# Designing a minibinder against a bacterial rubrerythrin-domain protein

The target was a bacterial protein containing a rubrerythrin diiron-binding domain, and the sequence used may be only part of that protein. The binding site lay mostly on helices, with an adjoining stretch of loop, and mixed hydrophobic and charged side chains.

Target sequence: MQLNTSASVISFAKQLEADSASFYDKMAERYPKAAELFLAISKENSKYTMMIQRAYYGVITDAIEGCFAFSVKTDKYTFEKEPGKELDYTDALKQAIDIEEKLISFYTDAAEQSKAFMADVPRTFLIVAKKRKAREDKLRMLLKET

The binder was a 71-residue minibinder that faced the target with its first and second helices.

Starting binder: SLERLIRYAEWAVEGLQMMAEHRAELRERIENGEEDREELEEFLREVERMFEKLVAKYEEILRRIEEEERQ

The two are predicted to dock like this:
Amino acid sequence: MQLNTSASVISFAKQLEADSASFYDKMAERYPKAAELFLAISKENSKYTMMIQRAYYGVITDAIEGCFAFSVKTDKYTFEKEPGKELDYTDALKQAIDIEEKLISFYTDAAEQSKAFMADVPRTFLIVAKKRKAREDKLRMLLKET
Amino acid sequence: SLERLIRYAEWAVEGLQMMAEHRAELRERIENGEEDREELEEFLREVERMFEKLVAKYEEILRRIEEEERQ
Repeated sequence: MQLNTSASVISFAKQLEADSASFYDKMAERYPKAAELFLAISKENSKYTMMIQRAYYGVITDAIEGCFAFSVKTDKYTFEKEPGKELDYTDALKQAIDIEEKLISFYTDAAEQSKAFMADVPRTFLIVAKKRKAREDKLRMLLKET
Repeated sequence: SLERLIRYAEWAVEGLQMMAEHRAELRERIENGEEDREELEEFLREVERMFEKLVAKYEEILRRIEEEERQ
């Protein structure tokens, strides 16, 4: 599916954040020793959604003349909402890292396509990508400890 | 141009639809007693304010479309 408007891209971002939150909720359920960490991570995603929505609302209310042309193919960024049933903790962490890379790729690609907007939208996309990169680094540290 | 103004109106409608859905979601989460109630209530107020602002912008775009069609 190809998304061509800012509204559709923002809605897709919200869906990706919700799917990622679901994945981490399941990680917490399946791996109780690290549950506090995964639940905290899951909760962070709603803040990313609010940041993105706030930036979009600001642009559309104050600067609707900005370019809203996107070409986002959703299949590039989809992932499973829960860890694979037969995975051990190490492989489940690798799955979490792969998900973070997909989200980082999505926000980076969306920022590139929206750089003709007022800076708030592409800048916010890159801020979220950076926050997810920091999360990925934490997950890679956990992976080393297994 | 008239074509550009029509495009702006379409984008405004999409924004209004998203804000309306978002308001309903925030109200439901607050009513259900979800965590961070104060943050949710603050964001709801912000979305309500921006909704009114976008309605006004949409109405202005419609007036510009009518003016352009007279010419």

All structures and effects described here came from computation, not experiment. Each trial made one mutation in the parent sequence, the best design up to that point, and was compared with that parent.

## The helical face and its surroundings

Trial 1 assessed M19F, in the binder's first helix, and the predicted verdict was strongly detrimental. Met19 had packed against target Tyr57. Phenylalanine did too, but the neighboring binder residue Met18 lost its own contact with that tyrosine. A rigid ring may have fitted this space less well than a flexible methionine.

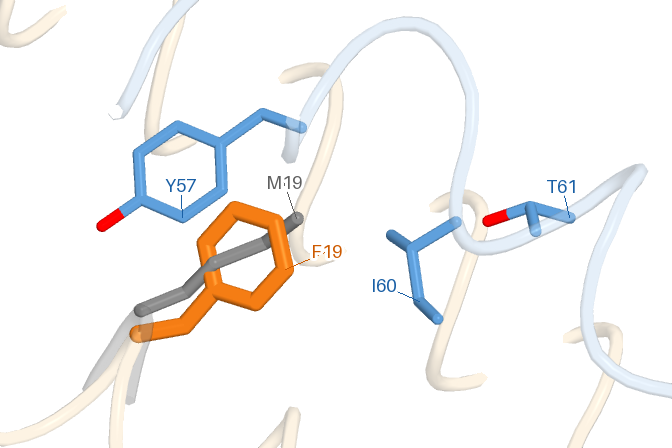
The M19F mutation beside target Tyr57, Ile60 and Thr61, with the old side chain in gray, the new one in orange and target residues in blue. Only one of the repeated predictions is pictured each time, with dashes for its possible hydrogen bonds; only those that persist from model to model count as bonds in the text.

In trial 2, the binder was given E25W and was predicted to bind much worse. Glu25, in the first helix, had formed a salt bridge with target Lys14, whereas tryptophan found no stable partner on the target. The contacts alone did not explain so large a penalty, though a bulky hydrophobic ring may have been awkward in this polar spot.

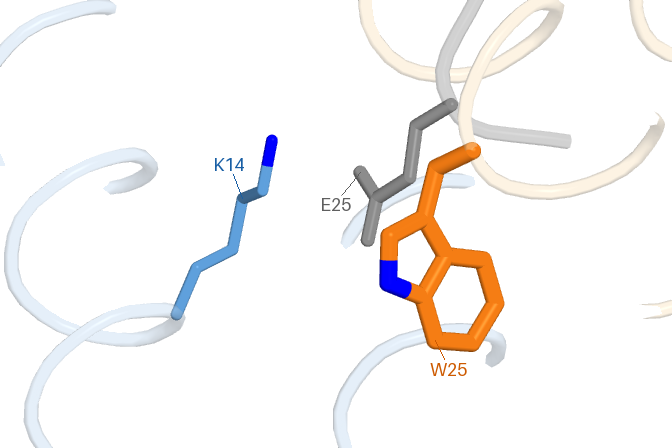
The E25W mutation near target Lys14.

Relative to the parent sequence, E39W in trial 3 greatly weakened the modelled association. Glu39, in the binder's second helix, had only grazed target Met50. Tryptophan packed against it, and binder Ile61 also reached target Ile64. These apparent gains left the result unexplained, and showed that extra contact need not improve a design.

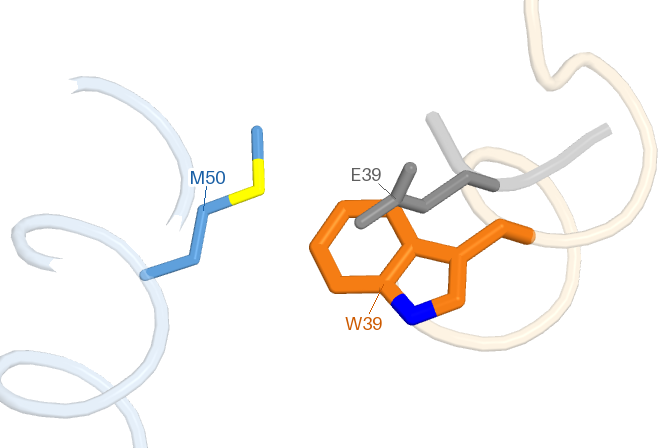
The E39W mutation near target Met50.

Taken alone, G15M in trial 4 was expected to bind far less tightly than the parent. Gly15, in the first helix, had made only marginal contact with target Tyr56 and Ile60. Methionine packed against both, as well as Ala7 and Tyr57, and binder Arg7 and Tyr8 reached target Phe68. However, binder Met18 lost target Tyr57, and binder Lys53 lost its packing on Thr61 and its salt bridge to Asp62. Glycine probably allowed a close approach that the long side chain disturbed.

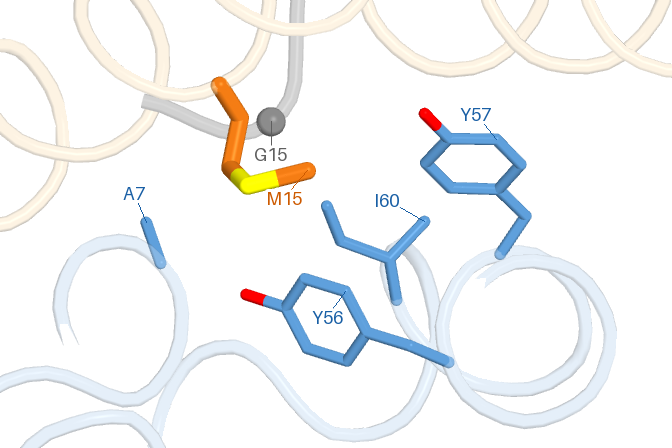
The G15M mutation among target Ala7, Tyr56, Tyr57 and Ile60.

The computed verdict on L54Q, in trial 5, was strongly detrimental. Leu54, in the second helix, had packed against target Ile60 and Thr61, while glutamine kept only Ile60. Placing a polar amide against this largely hydrophobic patch was a plausible source of the penalty.

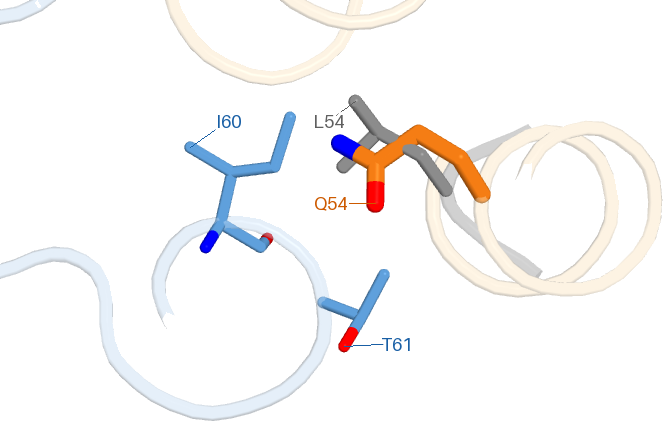
The L54Q mutation beside target Ile60 and Thr61.

## The polar rim

With K57R, in trial 6, the binder was predicted to bind about as well as before. Lys57, in the second helix, had formed a salt bridge with target Glu65. Arginine instead donated a hydrogen bond to the backbone of target Thr61, so one polar interaction apparently substituted for another. Lysine was retained.

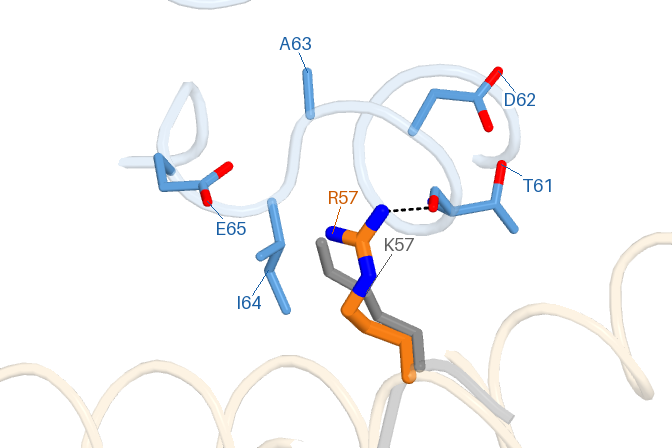
The K57R mutation beside the target segment from Thr61 to Glu65.

In trial 7, E35Q left the modelled association essentially unaltered. Glu35, in a binder loop, had made a salt bridge with target Lys43, and glutamine made a hydrogen bond to the same residue. A neutral acceptor seemed sufficient here, but offered no advantage, and the parent kept its glutamate.

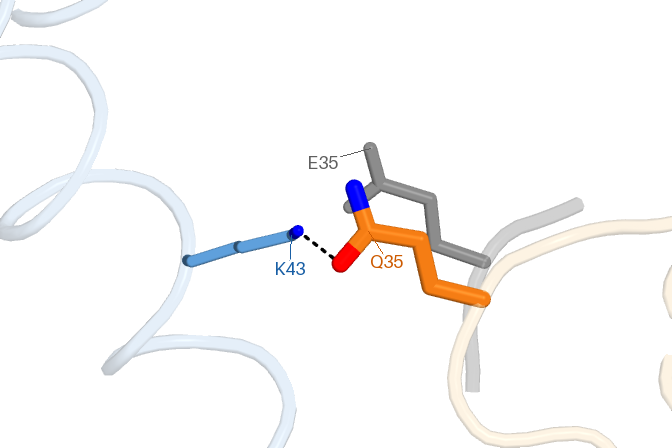
The E35Q mutation beside target Lys43.

On its own, E14W in trial 8 was expected to bind much less tightly than the parent. Glu14, in the first helix, had rested against target Thr5 and Ala7. Tryptophan kept Ala7 but lost Thr5, while binder Lys57 gained packing on target Ile64. Glutamate's shape and acidic tip may have suited this corner better than a large ring.

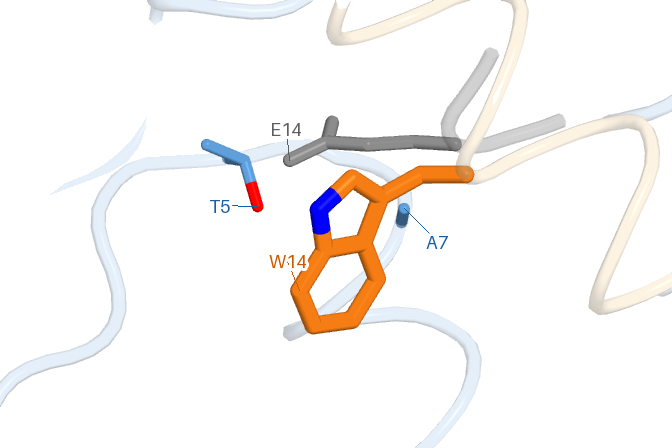
The E14W mutation near target Thr5 and Ala7.

## The surface around target Arg54

Trial 9 assessed E46Q, and the predicted effect was detrimental. Glu46, in the second helix, had both packed against target Arg54 and formed a salt bridge with it. Glutamine made only a hydrogen bond there. Elsewhere, binder Phe43 gained target Gln53 and Tyr57, and binder Arg64 paired with target Glu65, but binder Lys53 lost target Thr61 and Asp62. With so much rearrangement, the result could not be assigned to the missing charge.

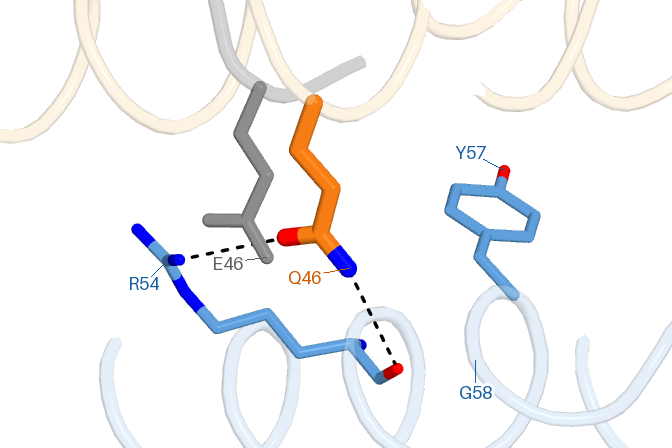
The E46Q mutation near target Arg54, Tyr57 and Gly58.

Given M50W in trial 10, the binder was predicted to bind better. Met50, in the binder's second helix, had packed only against target Tyr57, whereas tryptophan covered Arg54, Tyr57 and Gly58. Glycine leaves room on a helix surface, and the flat indole probably used that space while lying against the arginine and tyrosine. Binder Lys57 also gained target Thr61. The design improved even though binder Glu46 stopped packing on Arg54 and binder Lys53 lost Thr61 and Asp62. The M50W variant became the parent sequence.

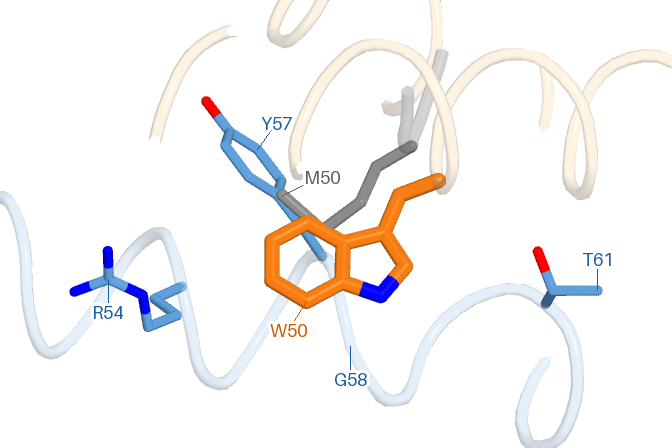
The M50W mutation beside target Arg54, Tyr57, Gly58 and Thr61.

## Along the binder's first helix

Relative to this new parent, W11I in trial 11 did not appreciably alter the computed association. Isoleucine packed against target Ile64 and Phe68, as Trp11 had done. Binder Ile61 gained target Ile64, while binder Leu54 lost target Ile60. This loop patch seemed content with a smaller hydrophobic partner, but Trp11 stayed.

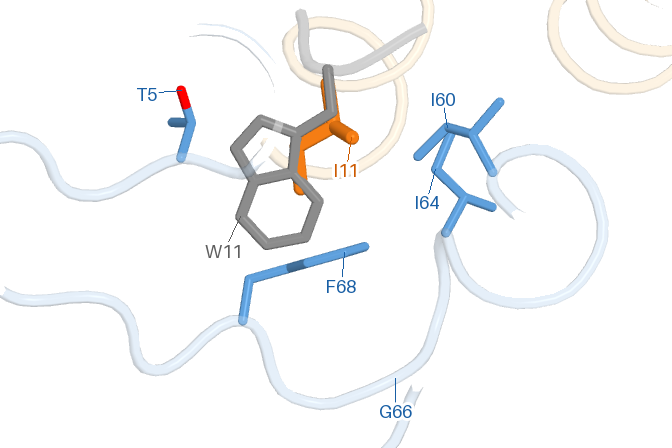
The W11I mutation near target Ile60, Ile64 and Phe68.

Taken alone, E25A in trial 12 was expected to bind about as tightly as the parent. Alanine gave up the salt bridge to target Lys14 and made no lasting contact of its own, while binder Glu14 gained packing on target Thr5. The bridge therefore appeared dispensable, suggesting that the earlier penalty for E25W came from the tryptophan itself. Glu25 was retained.

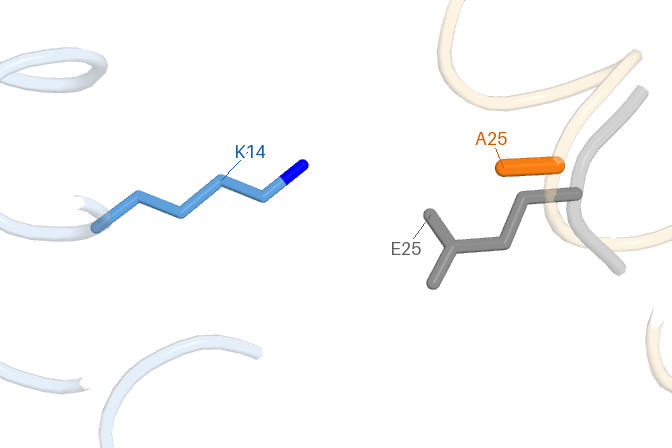
The E25A mutation near target Lys14.

Trial 13 assessed M19F in the parent carrying Trp50, and the predicted verdict was strongly detrimental. Phenylalanine again kept the contact with target Tyr57, but this time binder Val47 lost that tyrosine. Binder Trp50 replaced Lys57 against target Thr61, and binder Glu14 packed on Thr5. In both backgrounds another binder residue lost Tyr57, consistent with a ring at position 19 crowding its neighbors.

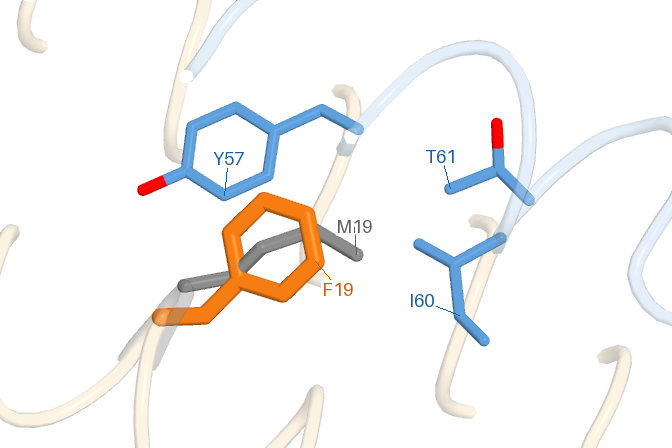
The M19F mutation in the Trp50 background, beside target Tyr57, Ile60 and Thr61.

With E14K, in trial 14, the binder was predicted to bind far worse. In this parent, Glu14 had hydrogen-bonded to target Thr5 and packed against Ala7, but lysine only brushed Ala7. Binder Trp11 also lost target Phe68, and binder Trp50 shifted from Gly58 to Thr61. New contacts from binder Asp36 to target Lys43 and from binder Glu39 to target Met50 evidently did not compensate. Both replacements at position 14 lost Thr5, which suggested that glutamate fitted this corner particularly well.

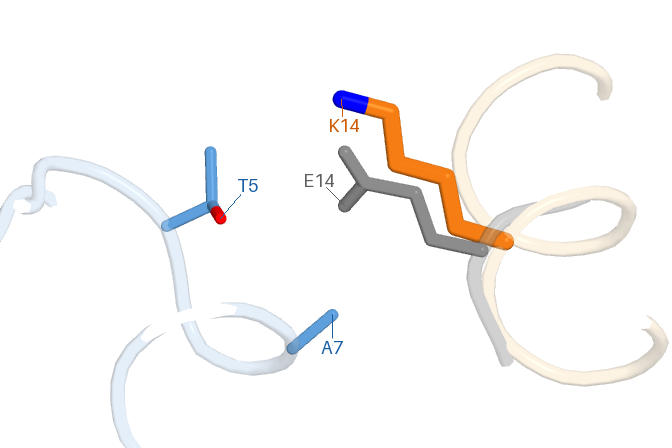
The E14K mutation near target Thr5 and Ala7.

## Target Gln53, Arg54 and Tyr57

Relative to the parent sequence, E46T in trial 15 weakened the modelled association. The short threonine made no sustained target contact, although binder Glu42 took over the salt bridge to target Arg54. Binder Trp50 again replaced Lys57 against target Thr61. Since Arg54 still had an acidic partner, charge pairing alone did not explain the decline.

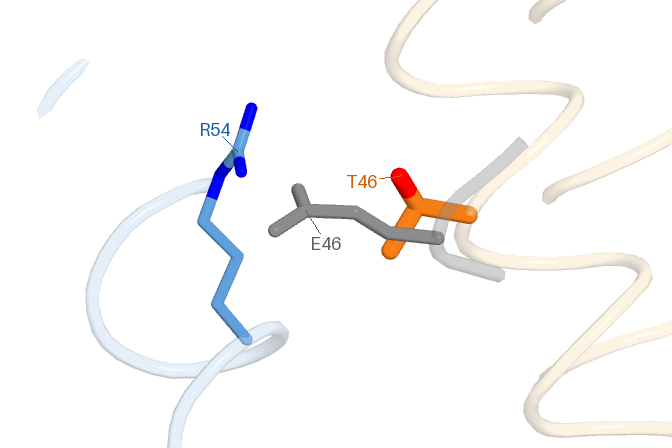
The E46T mutation near target Arg54.

On its own, E46K in trial 16 was expected to bind about as tightly as the parent. It exchanged the salt bridge for a positive charge close to target Arg54, normally an unfavorable arrangement. Binder Trp50 and Lys53 gained target Thr61, while Trp50 lost Gly58 and Lys57 lost Thr61. The salt bridge was evidently not essential, and the contacts did not reveal why lysine was tolerated when glutamine and threonine were not. Glu46 stayed.

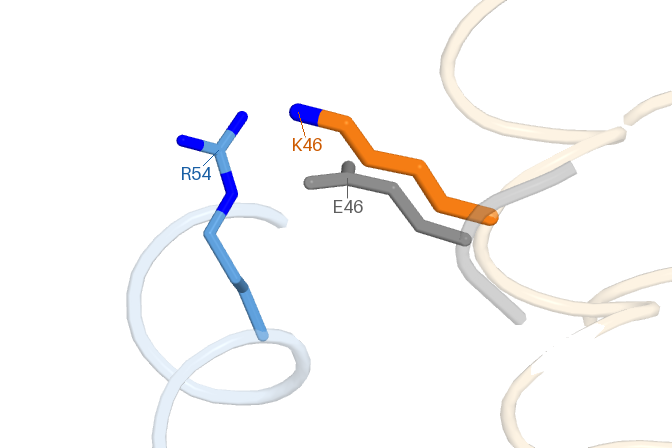
The E46K mutation near target Arg54.

The computed verdict on H22T, in trial 17, was beneficial. His22, in the first helix, had packed against and hydrogen-bonded to target Gln53 and Tyr57. Threonine kept the hydrogen bonds to both and the packing on Tyr57. The backbone of binder Met18 gained a hydrogen bond to Tyr57, binder Glu39 packed on target Met50, and binder Trp50 replaced Lys57 against target Thr61. The smaller side chain may have let the helix settle more closely while preserving its polar interactions. This mutation was carried forward.

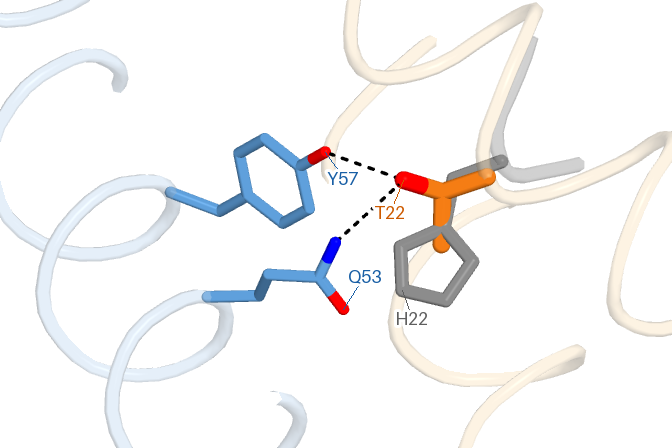
The H22T mutation beside target Gln53 and Tyr57.

## The interface as a whole

The best design combined M50W and H22T. It was predicted to bind far better than the starting binder, and its interface was modelled with confidence.

Final binder: SLERLIRYAEWAVEGLQMMAETRAELRERIENGEEDREELEEFLREVERWFEKLVAKYEEILRRIEEEERQ

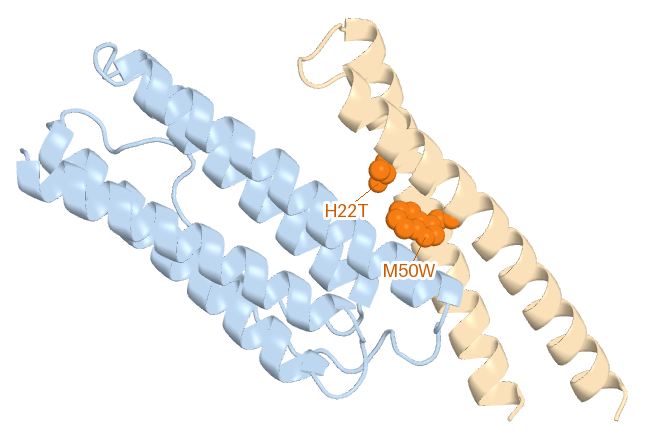
The final complex, with the target in pale blue, the binder in pale orange and the side chains that differ from the start as orange spheres.

The predictions favored a binder built around target Tyr57, which was contacted by binder Met18, Met19, Thr22, Val47 and Trp50. The preferred side chains were a broad aromatic at binder position 50, spanning target Arg54 to Thr61, and a small hydrogen-bonding residue at 22, facing Gln53 and Tyr57. Methionine at 19, glycine at 15, leucine at 54 against target Ile60, and glutamate at 14 near target Thr5 and Ala7 were all worth keeping. At position 11, either tryptophan or isoleucine served to cover target Ile64 and Phe68.

The salt bridges made by binder positions 25, 35, 46 and 57 each appeared replaceable, though not by just any residue. The predictions argued against tryptophan at 14, 25 or 39, lysine at 14, methionine at 15, phenylalanine at 19, glutamine at 54, and glutamine or threonine at 46. They favored added bulk only where the target seemed to have room for it, over Gly58.